The target is a protein from Enterobacterales described as similar to a bacteriophage protein.

Target sequence: MPEYHRARTLKMSVDAVSSLFALMPNLSNEAKQCAAANIVNPIVGFEAVPLPALEEKYYTAGEVGKMLEVSANKIGRVANEHNLKNKQHGKFFLDKSAHSDKQVEAFRYNENGIKALRHLIHGVEVA

Starting antibody Fv, with heavy and light chains each numbered sequentially: VH: EVQLVESGGGLVKPGGSLKLSCAASGFTVSSYYMSWVRQTPEKRLEWVAMILEGDGSVYYPDSVKGRFTISRDNAKNTLYLQMSSLRSEDTAMYYCARSGYESPFQYWGQGTLVTVSA VL: DIQMTQSPASQSASLGESVTITCLASQTISNDVAWYQQKPGKSPQLLIYAAKNLADGVPSRFSGSGSGTKFSFKISSLQAEDFVSYYCQQDYTYSYTFGGGTKLEIK

Predicted complex (target, then binder):
Amino acid sequence: MPEYHRARTLKMSVDAVSSLFALMPNLSNEAKQCAAANIVNPIVGFEAVPLPALEEKYYTAGEVGKMLEVSANKIGRVANEHNLKNKQHGKFFLDKSAHSDKQVEAFRYNENGIKALRHLIHGVEVA
Amino acid sequence: EVQLVESGGGLVKPGGSLKLSCAASGFTVSSYYMSWVRQTPEKRLEWVAMILEGDGSVYYPDSVKGRFTISRDNAKNTLYLQMSSLRSEDTAMYYCARSGYESPFQYWGQGTLVTVSA
Amino acid sequence: DIQMTQSPASQSASLGESVTITCLASQTISNDVAWYQQKPGKSPQLLIYAAKNLADGVPSRFSGSGSGTKFSFKISSLQAEDFVSYYCQQDYTYSYTFGGGTKLEIK
Repeated sequence: MPEYHRARTLKMSVDAVSSLFALMPNLSNEAKQCAAANIVNPIVGFEAVPLPALEEKYYTAGEVGKMLEVSANKIGRVANEHNLKNKQHGKFFLDKSAHSDKQVEAFRYNENGIKALRHLIHGVEVA
Repeated sequence: EVQLVESGGGLVKPGGSLKLSCAASGFTVSSYYMSWVRQTPEKRLEWVAMILEGDGSVYYPDSVKGRFTISRDNAKNTLYLQMSSLRSEDTAMYYCARSGYESPFQYWGQGTLVTVSA
Repeated sequence: DIQMTQSPASQSASLGESVTITCLASQTISNDVAWYQQKPGKSPQLLIYAAKNLADGVPSRFSGSGSGTKFSFKISSLQAEDFVSYYCQQDYTYSYTFGGGTKLEIK
């Protein structure tokens, strides 16, 4: 019964990793989760420990404009024109002082968003 | 309601220094890139400083680089322009401006006058 | 820096006429031009953004067009309050630059 043996293997792997982490009190929770996933998952043959959500870095339109050598307003206009303000390309941040039009100004871009914007604004290597 | 109120203008001699303030209300200054724009006696408009939202990177045109410093105080919700080594060509009305979706200068204050004269 | 060459520097016109103001950019800047109105003693106010879009609350007699390097701003059916100054401005880069302005005067 593969599931029965996987459960025992999982328990033994978790116990071993827990003992290891007791020797490393200064590791962050994210580092522990990443290490546990990389140790346990290959042994048990499935994703028993999820990788932590990598702390995805988000950039304001101003910061992306700095990277791409265009203004923040150009960034915002291209993003709206091409429907980039979604989870694949970034995230909305809540601003306690926000008003009706602030949601556009609160969107911040991840690495996928920056790559898409670079392509759309500067033309890819082929254009 | 977005409001921007500039202050700190006045008469100053060449080589002098002056610090302008822009009190903001109705929004958080660190959430928008903020600028100073000046209008000379000849009515020419010149952007002279910007501070980005987020990391707070600053930009200046060559005409004022090294002489002007833009900064903000998030606790006071206030934008500043420190001006030094002032020249007669720096005489202008100085406006504080907040970015918006439509323009980098979508909201303007009423301005504060700086006169640089011997 | 991107130069914005605005013409004419001044223009006379009568009520009800139409006028067109032009800005030329020293390089291609897509559609990244704004147009501002400035009444005497007041700060500039945005009228047009991204070459052709009316800002909120701006009357439909104002319009803009152009892309690349040449941009036009038109006022149809001039009203008394329109005889003030107008400026173009590029927001393609963070090195923002303005046109020299156009003063519109009533004949």

All structures and changes in binding here are computed predictions, not laboratory measurements.

Q: What does heavy p.Gly26Leu + p.Ser31Asp + p.Gly54Asn do? Gly26's backbone hydrogen-bonds to target His99, Ser31 bonds to target Asp95, and Gly54 grazes target Thr60 and Glu63.

A: Predicted affinity is higher, and this candidate becomes the incumbent. Asn54 rests against target Thr60, Leu26 has no steady contact, and Asp31 sits near the like-charged target Asp95. Added packing, including heavy Tyr101 against target Glu105, may help, but no single replacement can take the credit.

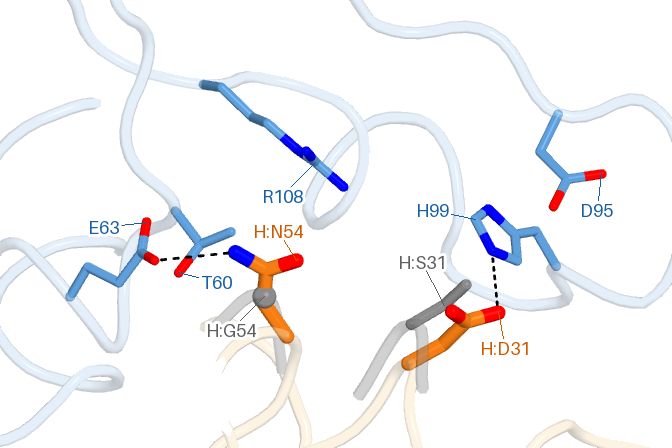
Heavy p.Ser31Asp + p.Gly54Asn, with old side chains gray, new ones orange, and target Thr60, Glu63, Asp95, His99 and Arg108 blue. These views use one predicted model apiece and draw its polar contacts as dashes; the description keeps to bonds found in a majority of the models.

Q: How about heavy p.Tyr32Asp + p.Glu53Gly? Tyr32 lies against target Glu105, while Glu53 touches target Thr60 and hydrogen-bonds to the backbone of target Gly62.

A: The candidate ranks worse. Neither new residue keeps a steady contact, and the antibody shifts. The shorter residues probably remove support, and aspartate is a poor electrostatic match for target Glu105.

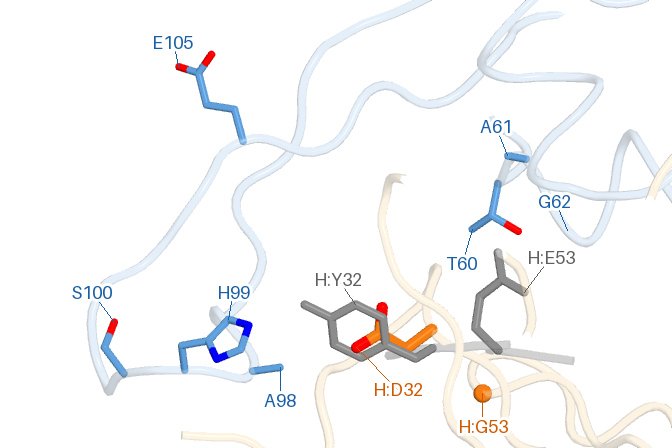
Heavy p.Tyr32Asp + p.Glu53Gly, with target Thr60, Gly62 and Glu105.

Q: What follows from heavy p.Glu53Phe + p.Ser57Val? Glu53 contacts target Thr60 and Gly62, and Ser57 touches and hydrogen-bonds to target Lys66.

A: Predicted binding is much weaker. The antibody cannot be placed reliably, so its new contacts are unknown. Neither hydrophobic side chain can hydrogen-bond, a plausible handicap on this polar patch.

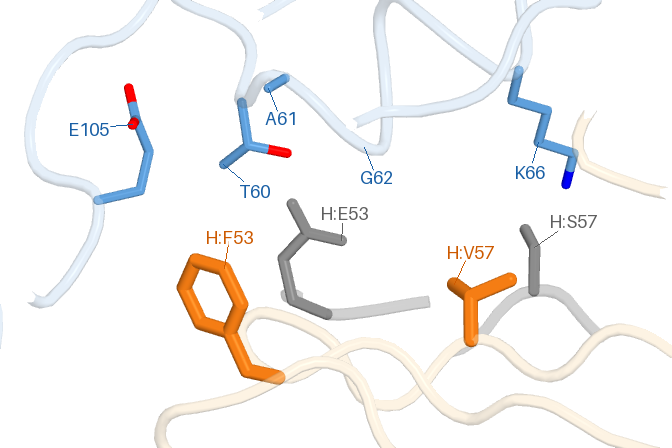
Heavy p.Glu53Phe + p.Ser57Val, with target Thr60, Gly62 and Lys66.

Q: What about light p.Tyr94Asn? The tyrosine only brushes target Gly65, Lys66, Val70 and Ser71.

A: This candidate is expected to be a stronger binder and takes over as incumbent. Asn94 settles against target Ser71, which light Tyr96 releases, and heavy Phe27 gains a backbone hydrogen bond with target His99. The smaller side chain may let the antibody seat more comfortably.

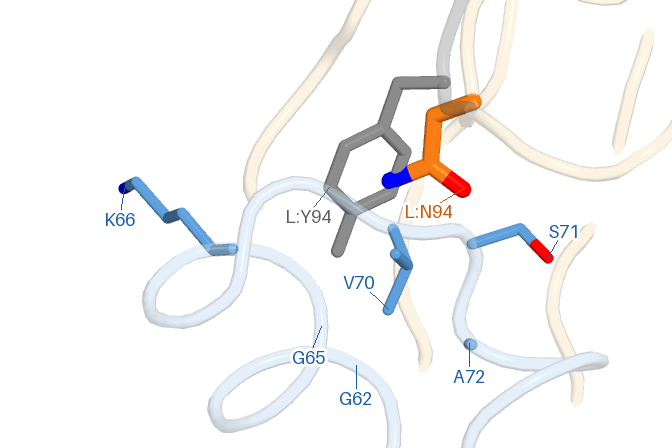
Light p.Tyr94Asn, with target Gly65, Lys66, Val70, Ser71 and Ala72.

Q: How does heavy p.Leu26Gly + p.Glu102Asp + p.Ser103Thr fare? Leu26 grazes target His99 and Ser100. Glu102 touches and hydrogen-bonds to target Arg77 and Asn80, and Ser103's backbone bonds to target Asn73.

A: The predicted effect is negative. The new residues keep most of these contacts, but Asp102 no longer rests against target Asn80, and heavy Phe27 loses its bond to target His99. Either loss might contribute.

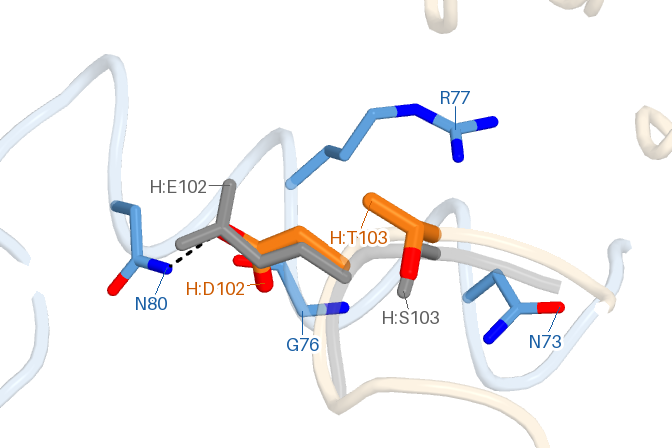
Heavy p.Glu102Asp + p.Ser103Thr, with target Asn73, Gly76, Arg77 and Asn80.

Q: And heavy p.Leu26Gly alone, removing the side chain that skims target His99 and Ser100?

A: Predicted affinity is about the same, so the incumbent keeps Leu26. Gly26 makes no steady contact. The leucine seems dispensable, which points to positions 102 and 103, or the combination, for the previous decline.

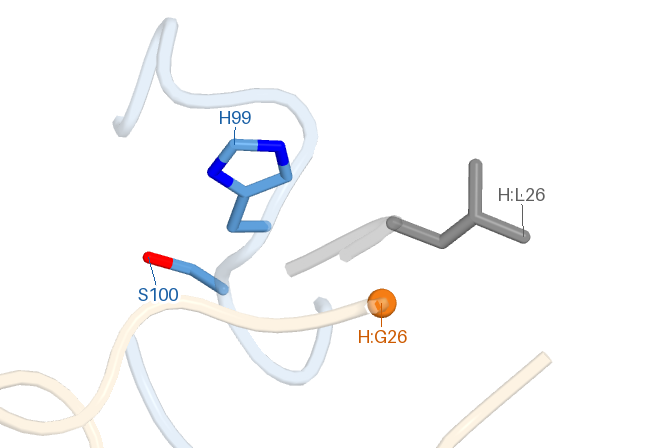
Heavy p.Leu26Gly, with target His99 and Ser100.

Q: What happens with heavy p.Tyr101Asn + p.Glu102Asp? Tyr101 lies against target Val104 and Glu105, hydrogen-bonding to the latter's backbone, while Glu102 holds target Arg77 and Asn80.

A: Predicted affinity is lower. Asn101's backbone bonds to target Asn73, but Asp102 only skims target Asn73 and Arg77. Shortening both neighbours probably costs this loop, heavy CDR3, too much contact.

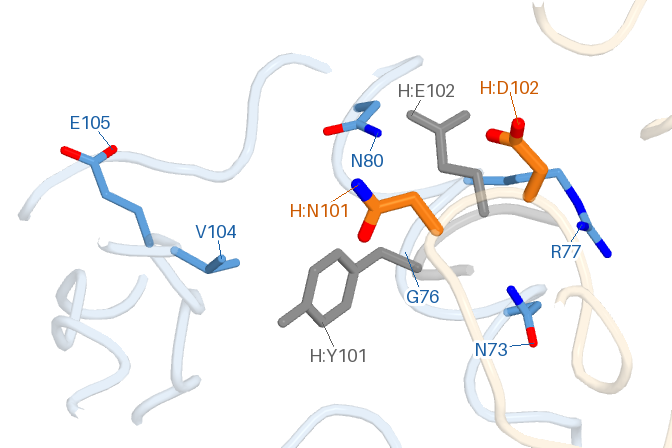
Heavy p.Tyr101Asn + p.Glu102Asp, with target Asn73, Arg77, Asn80, Val104 and Glu105.

Q: Where does heavy p.Tyr33His + p.Tyr101Asn + p.Ser103Thr land? Tyr33 leans on target Ala72 and Asn73, Tyr101 on target Val104 and Glu105, and Ser103's backbone bonds to target Asn73.

A: It ranks about level, and the incumbent stays. His33 still meets target Ala72, Thr103 keeps the backbone bond, and Asn101 hardly reaches the target. New contacts from heavy Thr28 to target Ala98 and His99 may offset the losses.

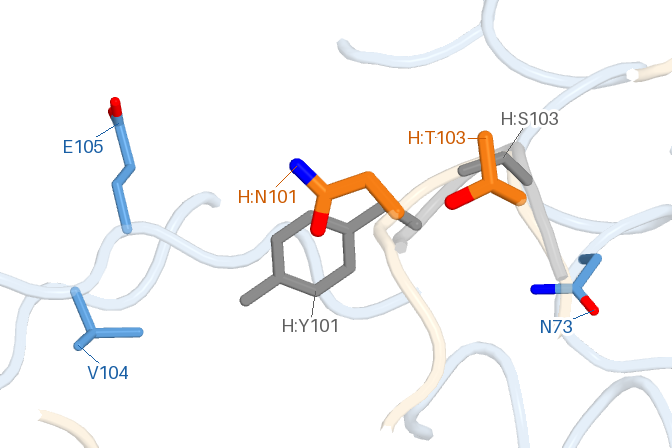
Heavy p.Tyr101Asn + p.Ser103Thr, with target Asn73, Val104 and Glu105.

Q: What does heavy p.Tyr33Thr + p.Asp55Gln do? Tyr33 covers target Ala72 and Asn73, and Asp55 sits near the similarly negative target Glu63.

A: The candidate ranks far worse. Gln55 trades the charge repulsion for a hydrogen bond to Glu63, but Thr33 has no steady contact. Losing the ring looks like the likelier cause, though this pair cannot establish that.

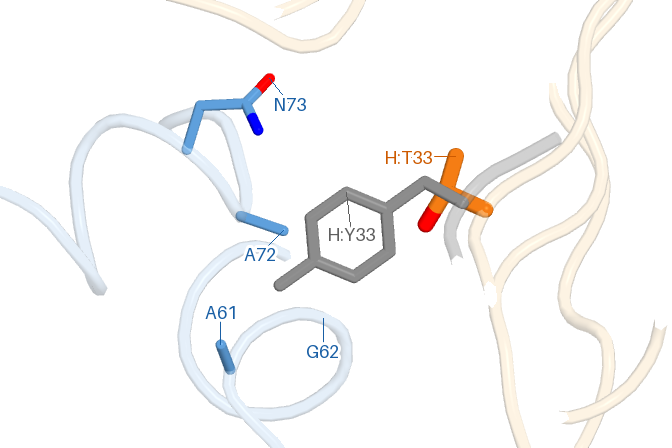
Heavy p.Tyr33Thr, with target Ala61, Gly62, Ala72 and Asn73.

Q: How about heavy p.Tyr33His + p.Glu102Asp? Tyr33 contacts target Ala72 and Asn73, and Glu102 contacts target Arg77 and Asn80.

A: Predicted binding is stronger, making this the incumbent. His33 stays against Ala72, and Asp102 preserves the glutamate's contacts. Heavy Leu52 now reaches target Ala72 too, while heavy Asp55 and the backbone of heavy Asn74 hydrogen-bond to target Thr60 and His99, respectively. Smaller, chemically related side chains may allow a closer fit. Both replacements also appear in candidates that bring no gain, so context seems to matter.

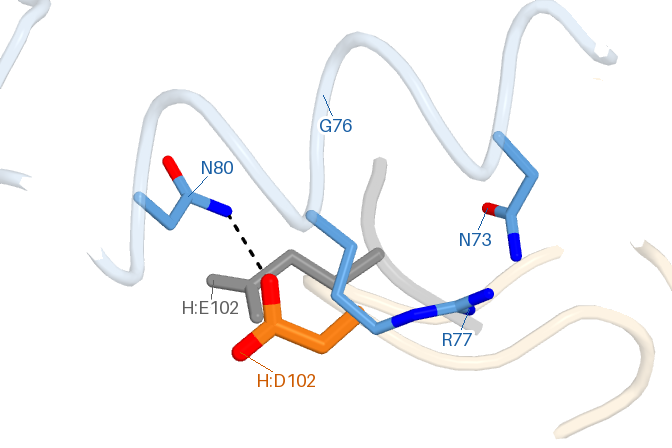
Heavy p.Glu102Asp, with target Asn73, Gly76, Arg77 and Asn80.

Q: What comes of light p.Ser30Gln + p.Ala50Glu? Ser30 hydrogen-bonds to target Lys74, and Ala50 rests against target Arg77.

A: Predicted affinity is much lower. Gln30 keeps the bond and adds one to the backbone of target Ile121. Glu50 forms a salt bridge with Arg77 but approaches target Glu81, and heavy Asp102 loses its hydrogen bonds to target Arg77 and Asn80. Repulsion and a disturbed network may outweigh the additions.

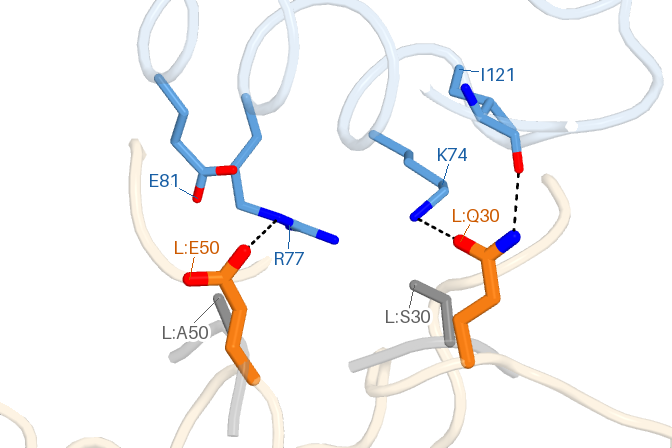
Light p.Ser30Gln + p.Ala50Glu, with target Lys74, Arg77, Glu81 and Ile121.

Q: What about heavy p.Pro104Arg + light p.Ser30Asn + light p.Asp91Leu? Pro104 grazes target Asn73, and Ser30 bonds to target Lys74. Asp91 hydrogen-bonds to target Ser71 and Asn73 and forms a salt bridge with target Arg77.

A: This is expected to be a far weaker binder, with no dependable placement from which to read contacts. Removing an acid and adding an arginine near a positive patch plausibly spoils the charge match.

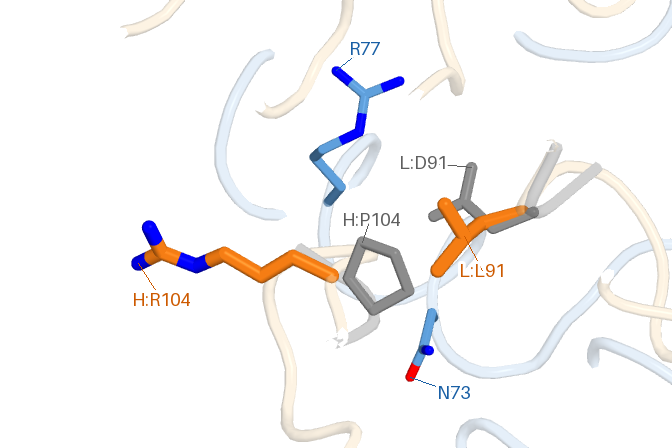
Heavy p.Pro104Arg + light p.Asp91Leu, with target Asn73 and Arg77.

Q: How does heavy p.His33Thr fare? The histidine lies against target Ala72.

A: The predicted effect is strongly negative. Thr33 makes no steady contact, and heavy Asn74 loses its bond to target His99. Tyrosine and histidine both reach Ala72, whereas threonine appears too short, in line with the earlier candidate carrying Thr33.

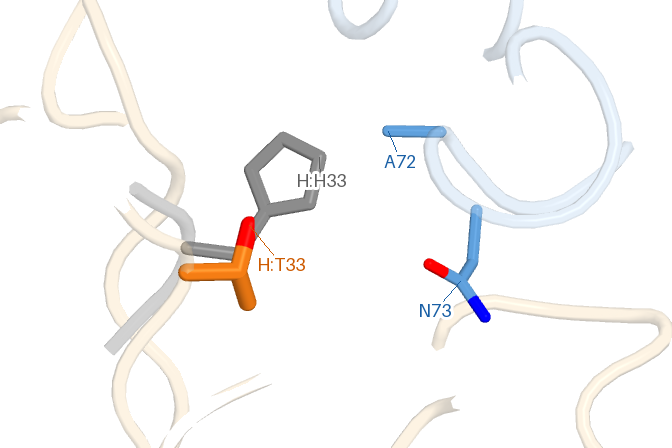
Heavy p.His33Thr, with target Ala72 and Asn73.

Q: What happens with heavy p.Gly100Leu + p.Tyr101Lys? Gly100 brushes target Asn73, and in this incumbent Tyr101 touches and hydrogen-bonds to target Asn80.

A: Predicted binding is weaker. Leu100 adds no real contact, and Lys101 bonds to the backbone of target Glu105 instead of holding Asn80. That exchange may be costly, as may the parting of heavy Leu52 from target Ala72.

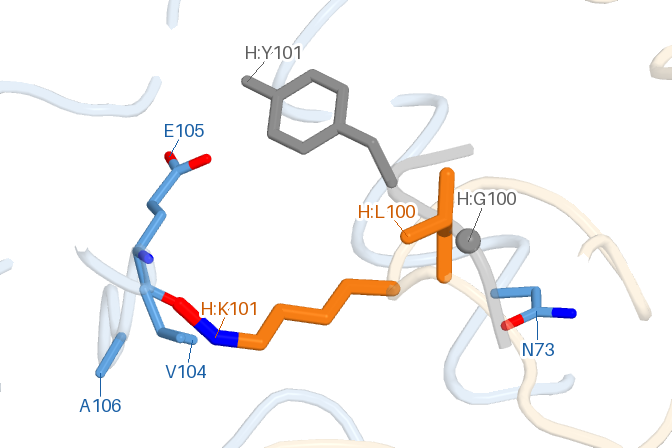
Heavy p.Gly100Leu + p.Tyr101Lys, with the old binder overlaid on the new pose beside target Asn73, Val104, Glu105 and Ala106.

The best design carries heavy p.Gly26Leu + p.Ser31Asp + p.Tyr33His + p.Gly54Asn + p.Glu102Asp and light p.Tyr94Asn. It ranks far better than the start, with moderate confidence in its predicted interface.

Final sequence: VH: EVQLVESGGGLVKPGGSLKLSCAASLFTVSDYHMSWVRQTPEKRLEWVAMILENDGSVYYPDSVKGRFTISRDNAKNTLYLQMSSLRSEDTAMYYCARSGYDSPFQYWGQGTLVTVSA VL: DIQMTQSPASQSASLGESVTITCLASQTISNDVAWYQQKPGKSPQLLIYAAKNLADGVPSRFSGSGSGTKFSFKISSLQAEDFVSYYCQQDYTNSYTFGGGTKLEIK

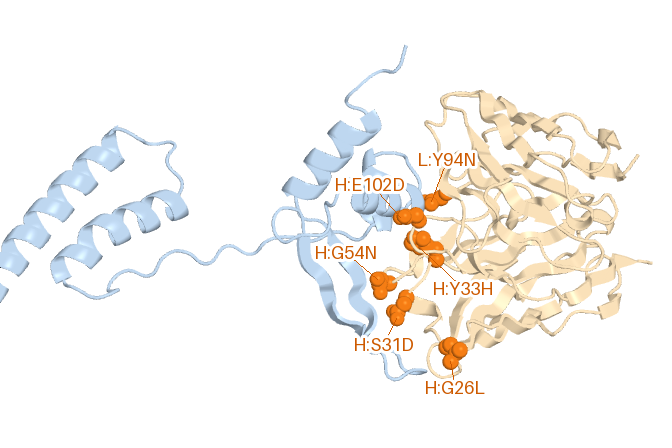
The final complex, with the target pale blue, the binder pale orange and side chains that differ from the start as orange spheres.

The predictions favor a binder centered on the target's stretch from Val70 to Asn80. Acids at light 32 and 91 pair with the positive patch of target Lys74 and Arg77, while light Tyr92 and a compact asparagine at light 94 hold target Ser71. Heavy 33 appears to need a ring that reaches target Ala72, with heavy Leu52 alongside. Heavy Tyr101 and Asp102 supply packing and hydrogen bonds around target Asn80, the aspartate being favored in combination with heavy His33. Heavy 26 accepts glycine or leucine about equally.

The clearest thing to avoid is threonine at heavy 33. Combined replacements also argue against stripping the polar contacts at heavy 53 and 57, placing an acid at light 50 near target Glu81, or removing light Asp91 while adding positive charge nearby. On this target, a new hydrogen bond or salt bridge can come with lower predicted affinity when existing contacts are lost along the way.